Researcher: What is the target?

Modeller: A dinitrogenase iron-molybdenum cofactor biosynthesis protein from Desulfovibrionaceae, or possibly one domain of it. The site spans helices, strands and the loops beside them. Every structure and binding effect here is computed, not measured.

Researcher: The target sequence is MQQRILIPILDNEIAPRFDLATDVLIISLVWVDGKIVDREDKVVVLDHPSPEAVCRLVIVHTVNTVICGGIEGEYYDFLVWKGAEVIDDVVGSTADAMSVLLAGELESGMILQRGDSW

The starting binder, a nanobody numbered sequentially along its chain, is QVQLQESGGGSVQPGGSLTLSCAASGYTSGLFLMGWFRQAPGKENEGVAAITLNNGRLTYADSVKGRFTISRDNAKDTVYLRMNSLKPEDTAIYYCASKGPFKSGLGNGWYWGQGTQVTVSS

In silico complex, binder last:
Amino acid sequence: MQQRILIPILDNEIAPRFDLATDVLIISLVWVDGKIVDREDKVVVLDHPSPEAVCRLVIVHTVNTVICGGIEGEYYDFLVWKGAEVIDDVVGSTADAMSVLLAGELESGMILQRGDSW
Amino acid sequence: QVQLQESGGGSVQPGGSLTLSCAASGYTSGLFLMGWFRQAPGKENEGVAAITLNNGRLTYADSVKGRFTISRDNAKDTVYLRMNSLKPEDTAIYYCASKGPFKSGLGNGWYWGQGTQVTVSS
């Protein structure tokens, strides 16, 4: 069973703006018996910012979950209409976002910081 | 998981109205979409109307805008589709659908009702 996560990025961070990102991280996970047995990370680089192109990547790659920063409602609603979960307004590194997502705890509006407080 | 039960289908003449309802039960707390899809004979499924559950925003197919209204009763986990000014091309099996997050071993997160027939003919 495959799970695909798409994250518009700036370096190793979640891009602050969905509509301005040019680098798009796509993480493919393979699940067997409730465990991840394979992971492939791929970065797609756009020639210029194009939220329409990012939305197309979600469709073409059958993405289950989009993790992003700020996103305009038009693109949010389109992605949801196509069956993608959109977890927006997230601030932090892609690594932290994936850890929190796989723990079942990632929610829209989270600010992810190393060394989380108790 | 999520179980969906449709009702309200039937036969009407062109220009008539019907209201479909869909009750959701089971583990509904993770759902981010509820809505309606339809399949006419010999055609693919198409989205009709949906509610984005975390913000309440409504989305409609262009072919039904201004004629159909989707609404939700949060207290009952029930979604309604009020269909006005029905046309013969609206004839289809209407499916209630919901979408939740990916869960390994449970599928892609789509849940479907069994469908209810809507027939518009003179």

Where does it sit?

Modeller: Its CDR1 residues Phe32 and Leu33 meet the target's Ala84, Glu85 and Val80. In CDR2, Ala50 and Thr59 lie against target Trp81. In CDR3, Lys99 and Trp110 contact target Gly83, while Phe102 meets the target's first three residues, Trp31 and Asn64.

Researcher: What does p.Ala50Gly do in CDR2?

Modeller: It is disfavored by the calculation. The methyl group that rests against target Trp81 is gone, and the candidate has no reliable placement. That small nonpolar contact may matter, or glycine may loosen the strand.

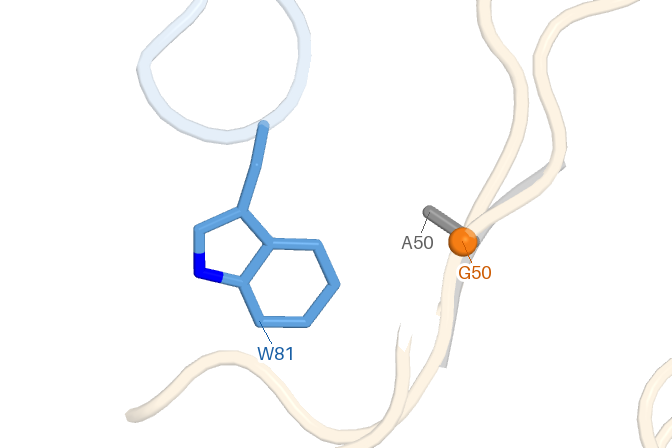
p.Ala50Gly is overlaid on the earlier pose near target Trp81, with the old side chain gray, the new residue orange and the target blue. Throughout, dashed lines are the polar contacts of just the one model drawn; some don't hold up in repeat predictions, and the text doesn't count them.

Researcher: And p.Phe32Trp/p.Asn55Ile, in CDR1 and CDR2?

Modeller: Computed binding drops sharply, leaving the pose uncertain. Binder Phe32 lies against target Ala84 and Glu85, where tryptophan may be too bulky, while binder Asn55 only grazes target Tyr76. Either change could be responsible.

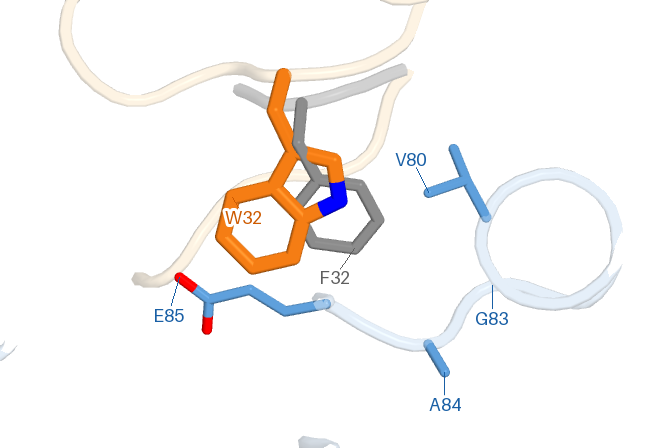
p.Phe32Trp is overlaid on the earlier pose beside target Val80, Gly83, Ala84 and Glu85.

Researcher: What about p.Lys103Gly in CDR3?

Modeller: It is predicted to be beneficial and becomes the working design. Lysine only brushes target Met1, and glycine only brushes target Gln3. The neighboring binder Phe102, however, trades target Met1, Gln2 and Asn64 for Ile5 and Leu29, and binder Asn55 gains a hydrogen bond to target Tyr76. Glycine's flexibility plausibly lets the phenyl ring settle among greasier residues.

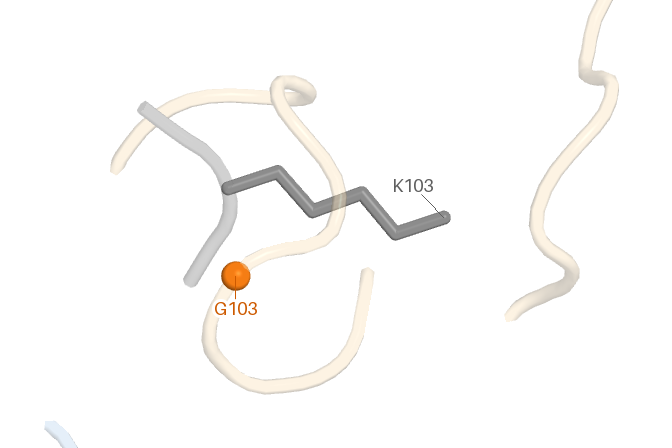
p.Lys103Gly is shown with no target residue close enough to draw.

Researcher: How does p.Thr52Val/p.Phe102Trp fare, in CDR2 and CDR3?

Modeller: It comes out behind in the prediction. Binder Val52 contacts target Tyr76 and Val80 more fully than threonine does. But binder Phe102 occupies a pocket of target Gln3, Ile5, Leu29, Trp31, Leu101 and Leu102, with a backbone hydrogen bond to Glu85. Tryptophan loses the aliphatic contacts and that bond, moving toward target Met1, Gln2 and Asn64 as the pose shifts. It may be too large for the pocket.

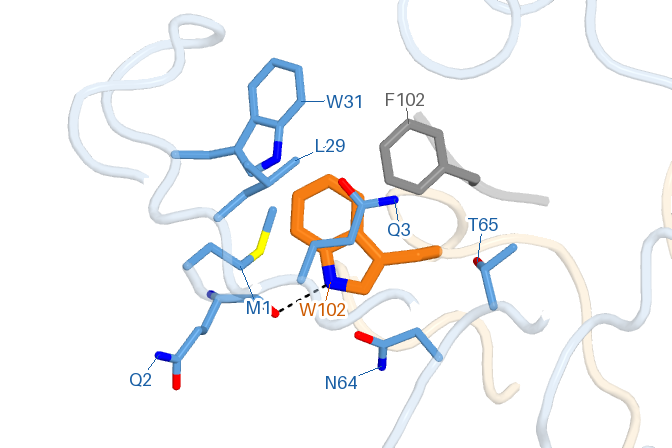
p.Phe102Trp is shown with target Met1, Gln2, Gln3, Leu29, Trp31, Asn64 and Thr65.

Researcher: What happens with p.Phe32His/p.Ala50Trp?

Modeller: This pair is strongly disfavored by the calculation, and no dependable complex emerges. Histidine puts a more polar ring by target Ala84 and Glu85, and tryptophan may crowd the space where alanine meets target Trp81.

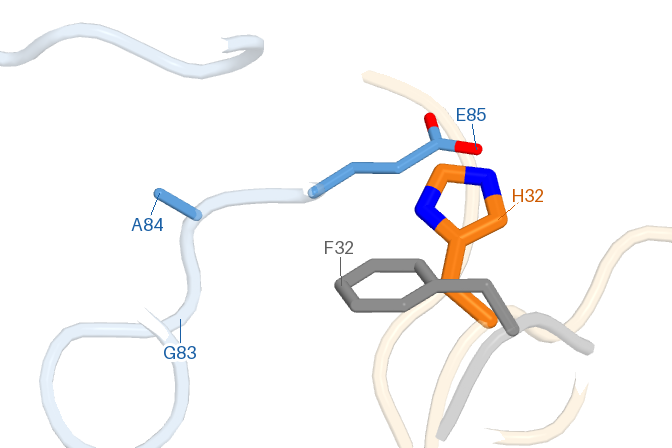
p.Phe32His is overlaid on the earlier pose near target Gly83, Ala84 and Glu85.

Researcher: And p.Asn108Gly, in CDR3?

Modeller: It is expected to reduce affinity greatly. Binder Asn108 hydrogen-bonds to target Gln3 and the backbone of Gln2. Glycine has no amide side chain, and the pose becomes uncertain, which suggests that this asparagine anchors the loop.

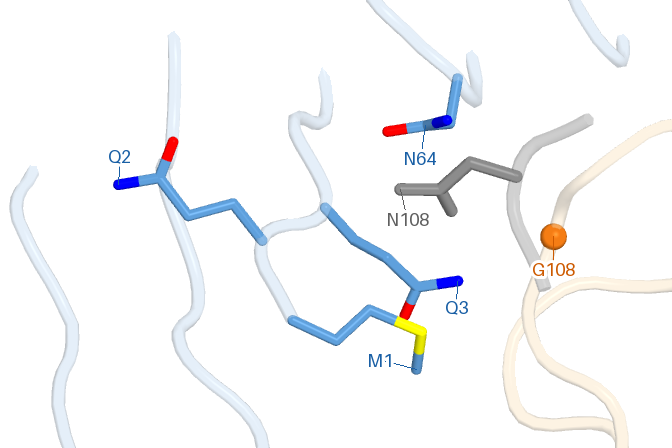
p.Asn108Gly is shown near target Met1, Gln2, Gln3 and Asn64.

Researcher: What of p.Leu33Pro/p.Thr52Ile/p.Asn55Val?

Modeller: It falls far behind in the prediction, without a trustworthy pose. Proline replaces the leucine against target Val80 and may distort the backbone, while valine cannot make asparagine's hydrogen bond to target Tyr76. Isoleucine replaces a threonine that scarcely reaches either residue. The three effects cannot be separated.

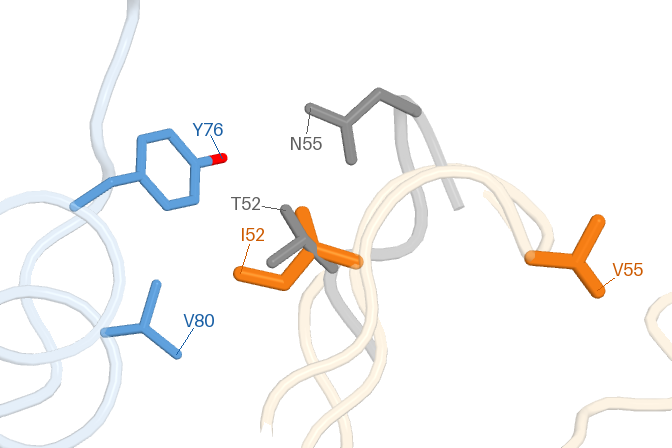
p.Thr52Ile/p.Asn55Val is overlaid on the earlier pose near target Tyr76 and Val80.

Researcher: What does p.Phe102Asp do?

Modeller: It is predicted to be highly deleterious, with no settled binding position. Aspartate offers a short, charged group to the pocket around target Ile5, Leu29 and Trp31, where shedding its water would probably be costly.

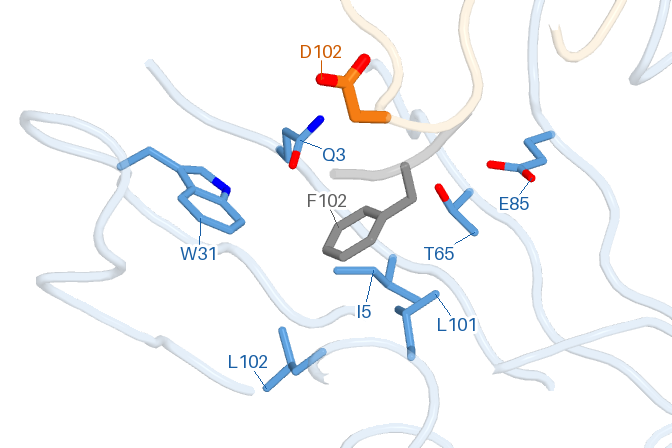
p.Phe102Asp is overlaid on the earlier pose among target Gln3, Ile5, Trp31, Glu85, Leu101 and Leu102.

Researcher: And p.Phe32Thr/p.Thr52Arg/p.Asn54Leu, across CDR1 and CDR2?

Modeller: Computed binding goes far down, and the placement is unreliable. Threonine removes the ring against target Ala84 and Glu85, and arginine brings bulk and charge near target Tyr76 and Val80. Binder Asn54 only skims target Ser108. No single cause is isolated.

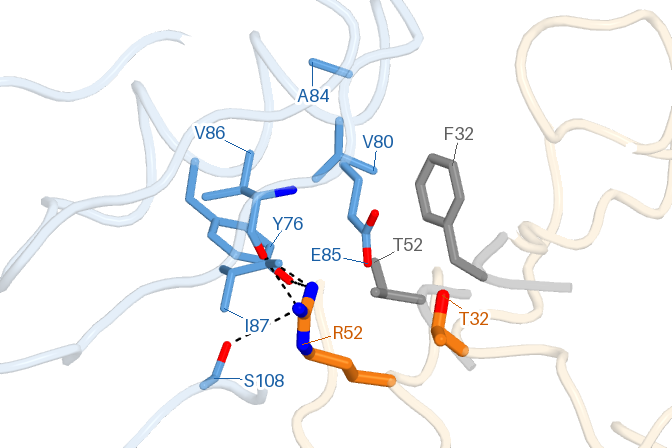
p.Phe32Thr/p.Thr52Arg is shown with target Tyr76, Val80, Ala84 and Glu85.

Researcher: How about p.Phe32Asp/p.Phe102Gln?

Modeller: The calculation heavily disfavors it and yields no credible pose. Both aromatic contacts are replaced. Aspartate may repel target Glu85, and polar glutamine seems a poor match for the pocket by target Trp31.

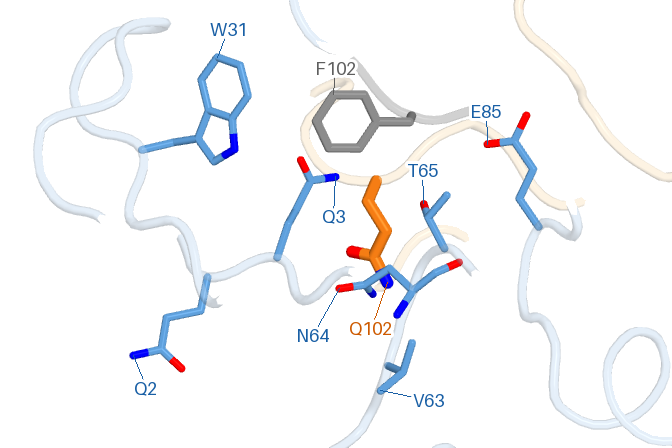
p.Phe102Gln is overlaid on the earlier pose near target Gln3, Trp31, Asn64, Thr65 and Glu85.

Researcher: What about p.Leu33Met/p.Gly107Pro, in CDR1 and CDR3?

Modeller: It is expected to enhance affinity greatly and becomes the working design. Methionine keeps leucine's contact with target Val80 and also reaches Gly83. Proline makes no lasting contact where glycine grazes target Met1, but it may stiffen the loop. Binder Asn108 swaps its hydrogen bond to the target's Gln2 backbone for one to the Thr62 backbone, and binder Lys99 gains target Glu85, though binder Asn55 loses its bond to target Tyr76. The credit belongs to the pair.

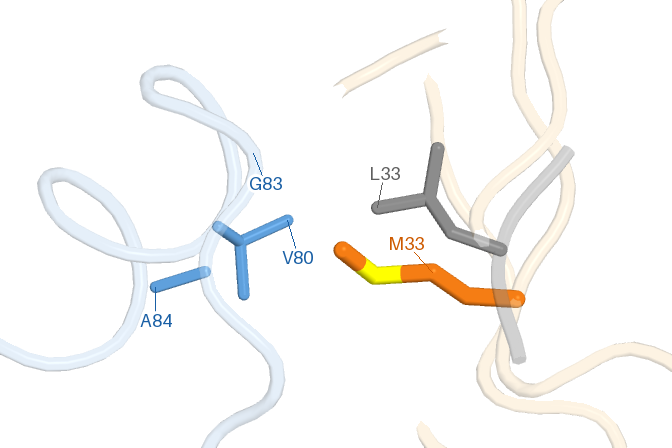
p.Leu33Met is shown beside target Val80, Gly83 and Ala84.

Researcher: And p.Met33Leu/p.Thr52Ile?

Modeller: It comes out far behind in the prediction, with an uncertain pose. It gives up the methionine against target Val80 and Gly83 and enlarges a residue that just grazes target Tyr76. Leucine is tolerated in earlier designs, so the combination may matter, but the contacts don't explain the size of the drop.

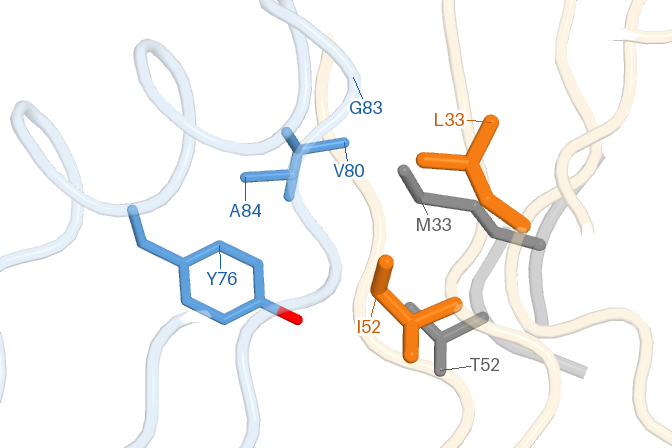
p.Met33Leu/p.Thr52Ile is shown with target Tyr76, Val80, Gly83 and Ala84.

Researcher: What does p.Asn54Arg/p.Pro101Ser give, in CDR2 and CDR3?

Modeller: It is predicted to be neutral, so the working design stays. Arginine forms a salt bridge with target Glu107, which asparagine hardly reaches. Serine, like proline, only brushes target Glu85. Binder Phe32 gains target Gly83 and Ala84, but binder Met33 loses target Val80 and binder Lys99 loses target Glu85. These may cancel out.

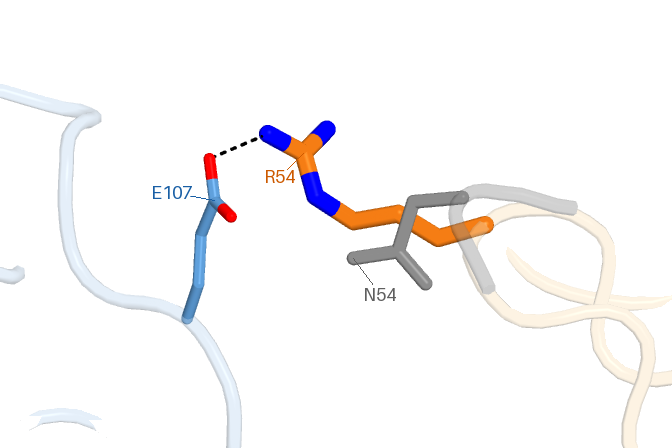
p.Asn54Arg is shown beside target Glu107.

Researcher: And p.Thr52Ile/p.Asn54Arg/p.Pro101Ser?

Modeller: Computed binding goes up, and all three are carried forward. Binder Ile52 rests against target Val80, where threonine only grazes Tyr76. Binder Arg54 contacts target Glu107 without a salt bridge, and binder Ser101 stays marginal. Only isoleucine distinguishes this from the previous candidate, so it makes the difference in this background, perhaps by covering the valine that binder Met33 releases. Its presence in earlier losing candidates suggests that its neighbors matter.

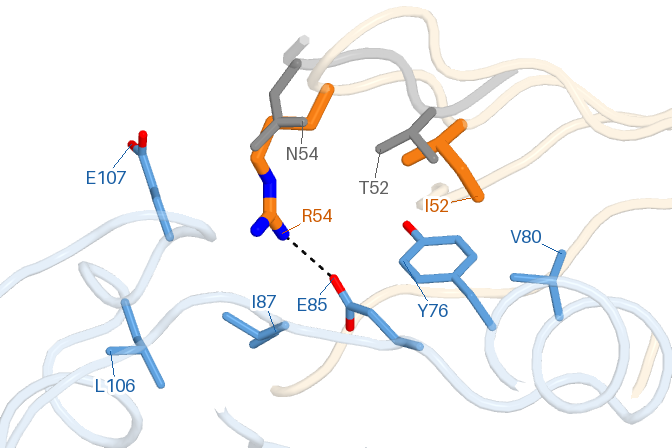
p.Thr52Ile/p.Asn54Arg is shown with target Tyr76, Val80 and Glu107.

Researcher: How does p.Ser101Asp/p.Asn108Val do in CDR3?

Modeller: It is predicted to be very deleterious. Aspartate sets a negative charge close to target Glu85. Valine loses asparagine's contact with target Met1 and its hydrogen bonds to Asn64 and the Gln2 backbone. Binder Phe102 also slips away from target Ile5 and Leu29. Both repulsion and lost anchoring could contribute.

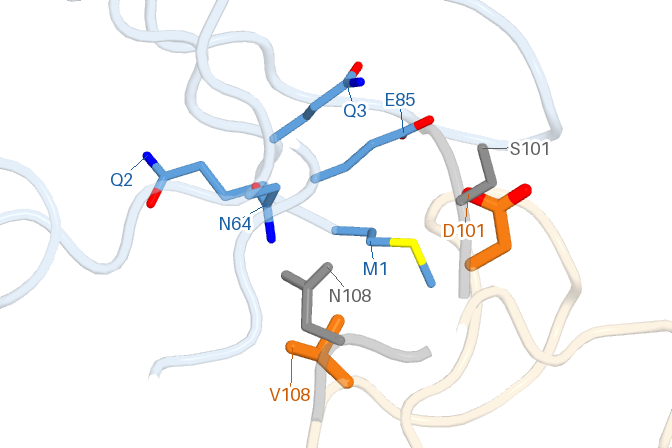
p.Ser101Asp/p.Asn108Val is shown with target Met1, Gln2, Gln3, Asn64 and Glu85.

Researcher: What about p.Ser101Gly/p.Pro107Lys/p.Asn108Tyr?

Modeller: It is expected to reduce affinity. Binder positions 101 and 107 still only skim target Glu85 and Met1, respectively. Tyrosine lies against target Met1, Gln2 and Gln3 but lacks asparagine's hydrogen bonds. That loss, or a looser loop, may be the cost.

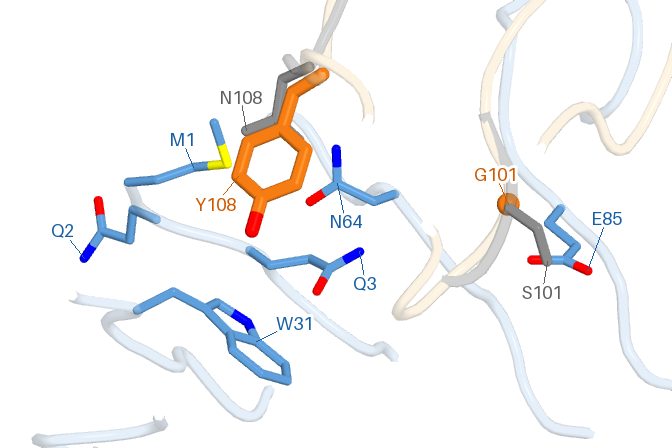
p.Ser101Gly/p.Asn108Tyr is shown with target Met1, Gln2, Gln3, Trp31, Asn64 and Glu85.

Researcher: And p.Leu106Lys/p.Asn108Leu, in the same loop?

Modeller: Computed binding falls steeply. Neither new side chain holds a target contact, so binder Leu106's faint touch on target Met1 and asparagine's hydrogen bonds both vanish. Binder Phe102 loses target Ile5, Leu29 and its backbone bond to Glu85, suggesting that the rest of the loop helps seat the ring.

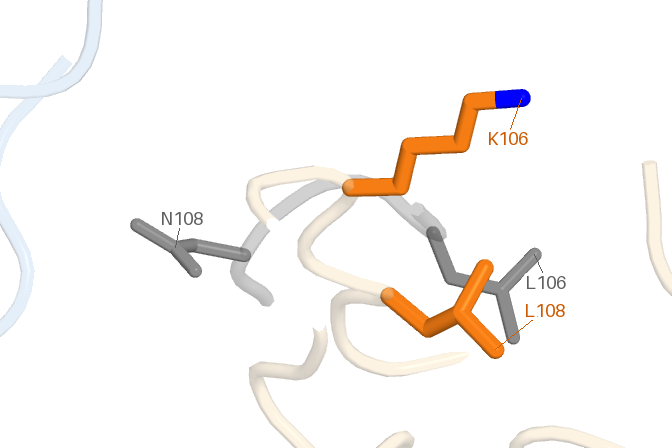
p.Leu106Lys/p.Asn108Leu is shown with the old binder overlaid on the new pose and no target residue close enough to draw.

Researcher: What happens with p.Lys99Leu/p.Phe102Met, also in CDR3?

Modeller: It is strongly disfavored by the calculation. Leucine keeps lysine's contact with target Gly83 and adds Ala84. Methionine retains only target Gln3 and the backbone bond to Glu85, leaving the nonpolar pocket. Hydrophobicity without the ring's shape may be insufficient, though the lysine's removal could also matter.

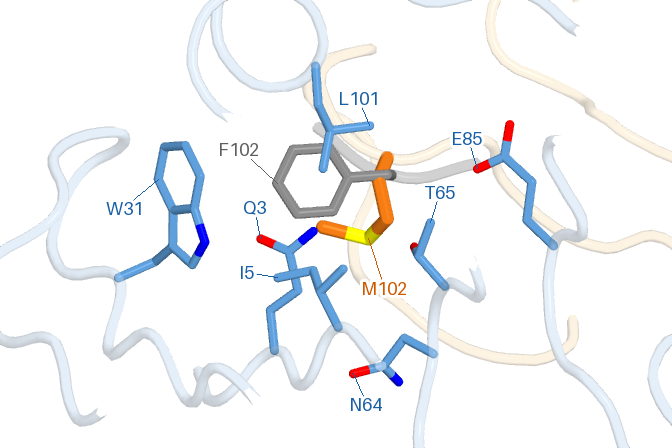
p.Phe102Met is shown with target Gln3, Ile5, Trp31, Glu85 and Leu101.

Researcher: And p.Phe32Met/p.Phe102Asn/p.Leu106His?

Modeller: It lands far behind in the prediction, and the pose shifts. Binder Met32 keeps target Glu85 but trades Gly83 and Ala84 for Val80. Binder Asn102 hydrogen-bonds to target Thr65 and the Asn64 backbone while abandoning the pocket, and binder His106 loses the faint contact with target Met1. Binder Thr59 also loses its hydrogen bond to target Asp77. The new polar bonds apparently cannot compensate.

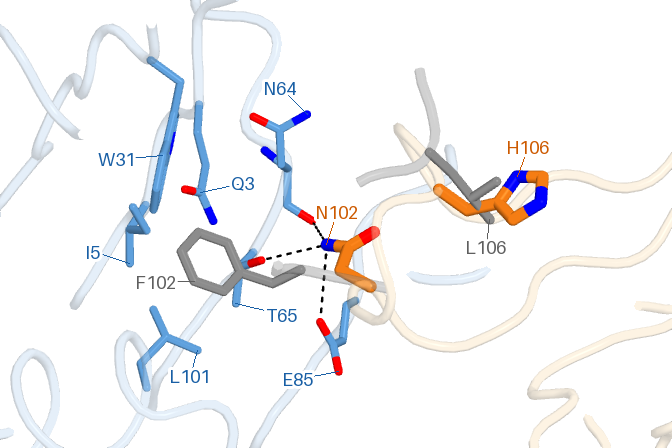
p.Phe102Asn/p.Leu106His is shown with target Gln3, Ile5, Trp31, Asn64, Thr65 and Glu85.

Researcher: Which design is best overall?

Modeller: The one carrying p.Leu33Met/p.Thr52Ile/p.Asn54Arg/p.Pro101Ser/p.Lys103Gly/p.Gly107Pro. Its predicted binding is far better than the start's, with a confidently modelled interface.

Its sequence is QVQLQESGGGSVQPGGSLTLSCAASGYTSGLFMMGWFRQAPGKENEGVAAIILRNGRLTYADSVKGRFTISRDNAKDTVYLRMNSLKPEDTAIYYCASKGSFGSGLPNGWYWGQGTQVTVSS

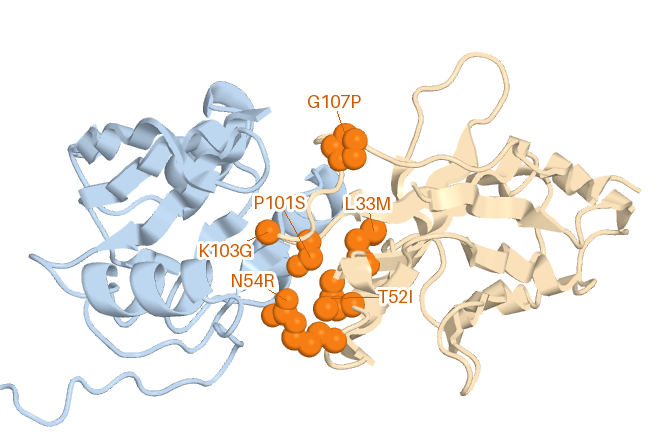
The final complex is shown with the target pale blue, the binder pale orange and side chains that differ from the start as orange spheres.

Researcher: So what does this target want from a binder?

Modeller: The predictions favor phenylalanine at binder position 102, filling the pocket of target Ile5, Leu29, Trp31, Leu101 and Leu102, and asparagine at 108, hydrogen-bonding near the target's N-terminus. They favor glycine at 103, and Met33 with Pro107 as a pair.

In the modelled interface, binder Phe32 covers target Gly83 to Glu85, with binder Lys99 and Trp110 also at Gly83. Binder Ile52, favored alongside Arg54 and Ser101, supplies a nonpolar partner for target Val80. Target Trp81 is met by binder Phe37, Ala50, Thr59 and Trp110, and target Asp77 takes a salt bridge from binder Arg57 and a hydrogen bond from Thr59.

The predictions argue against charge at binder position 102 and against glycine at 50 or 108. Less certainly, since those changes come in groups, they discourage other replacements for binder Phe32, Phe102 or Asn108, bulk at position 50, and acidic side chains near target Glu85.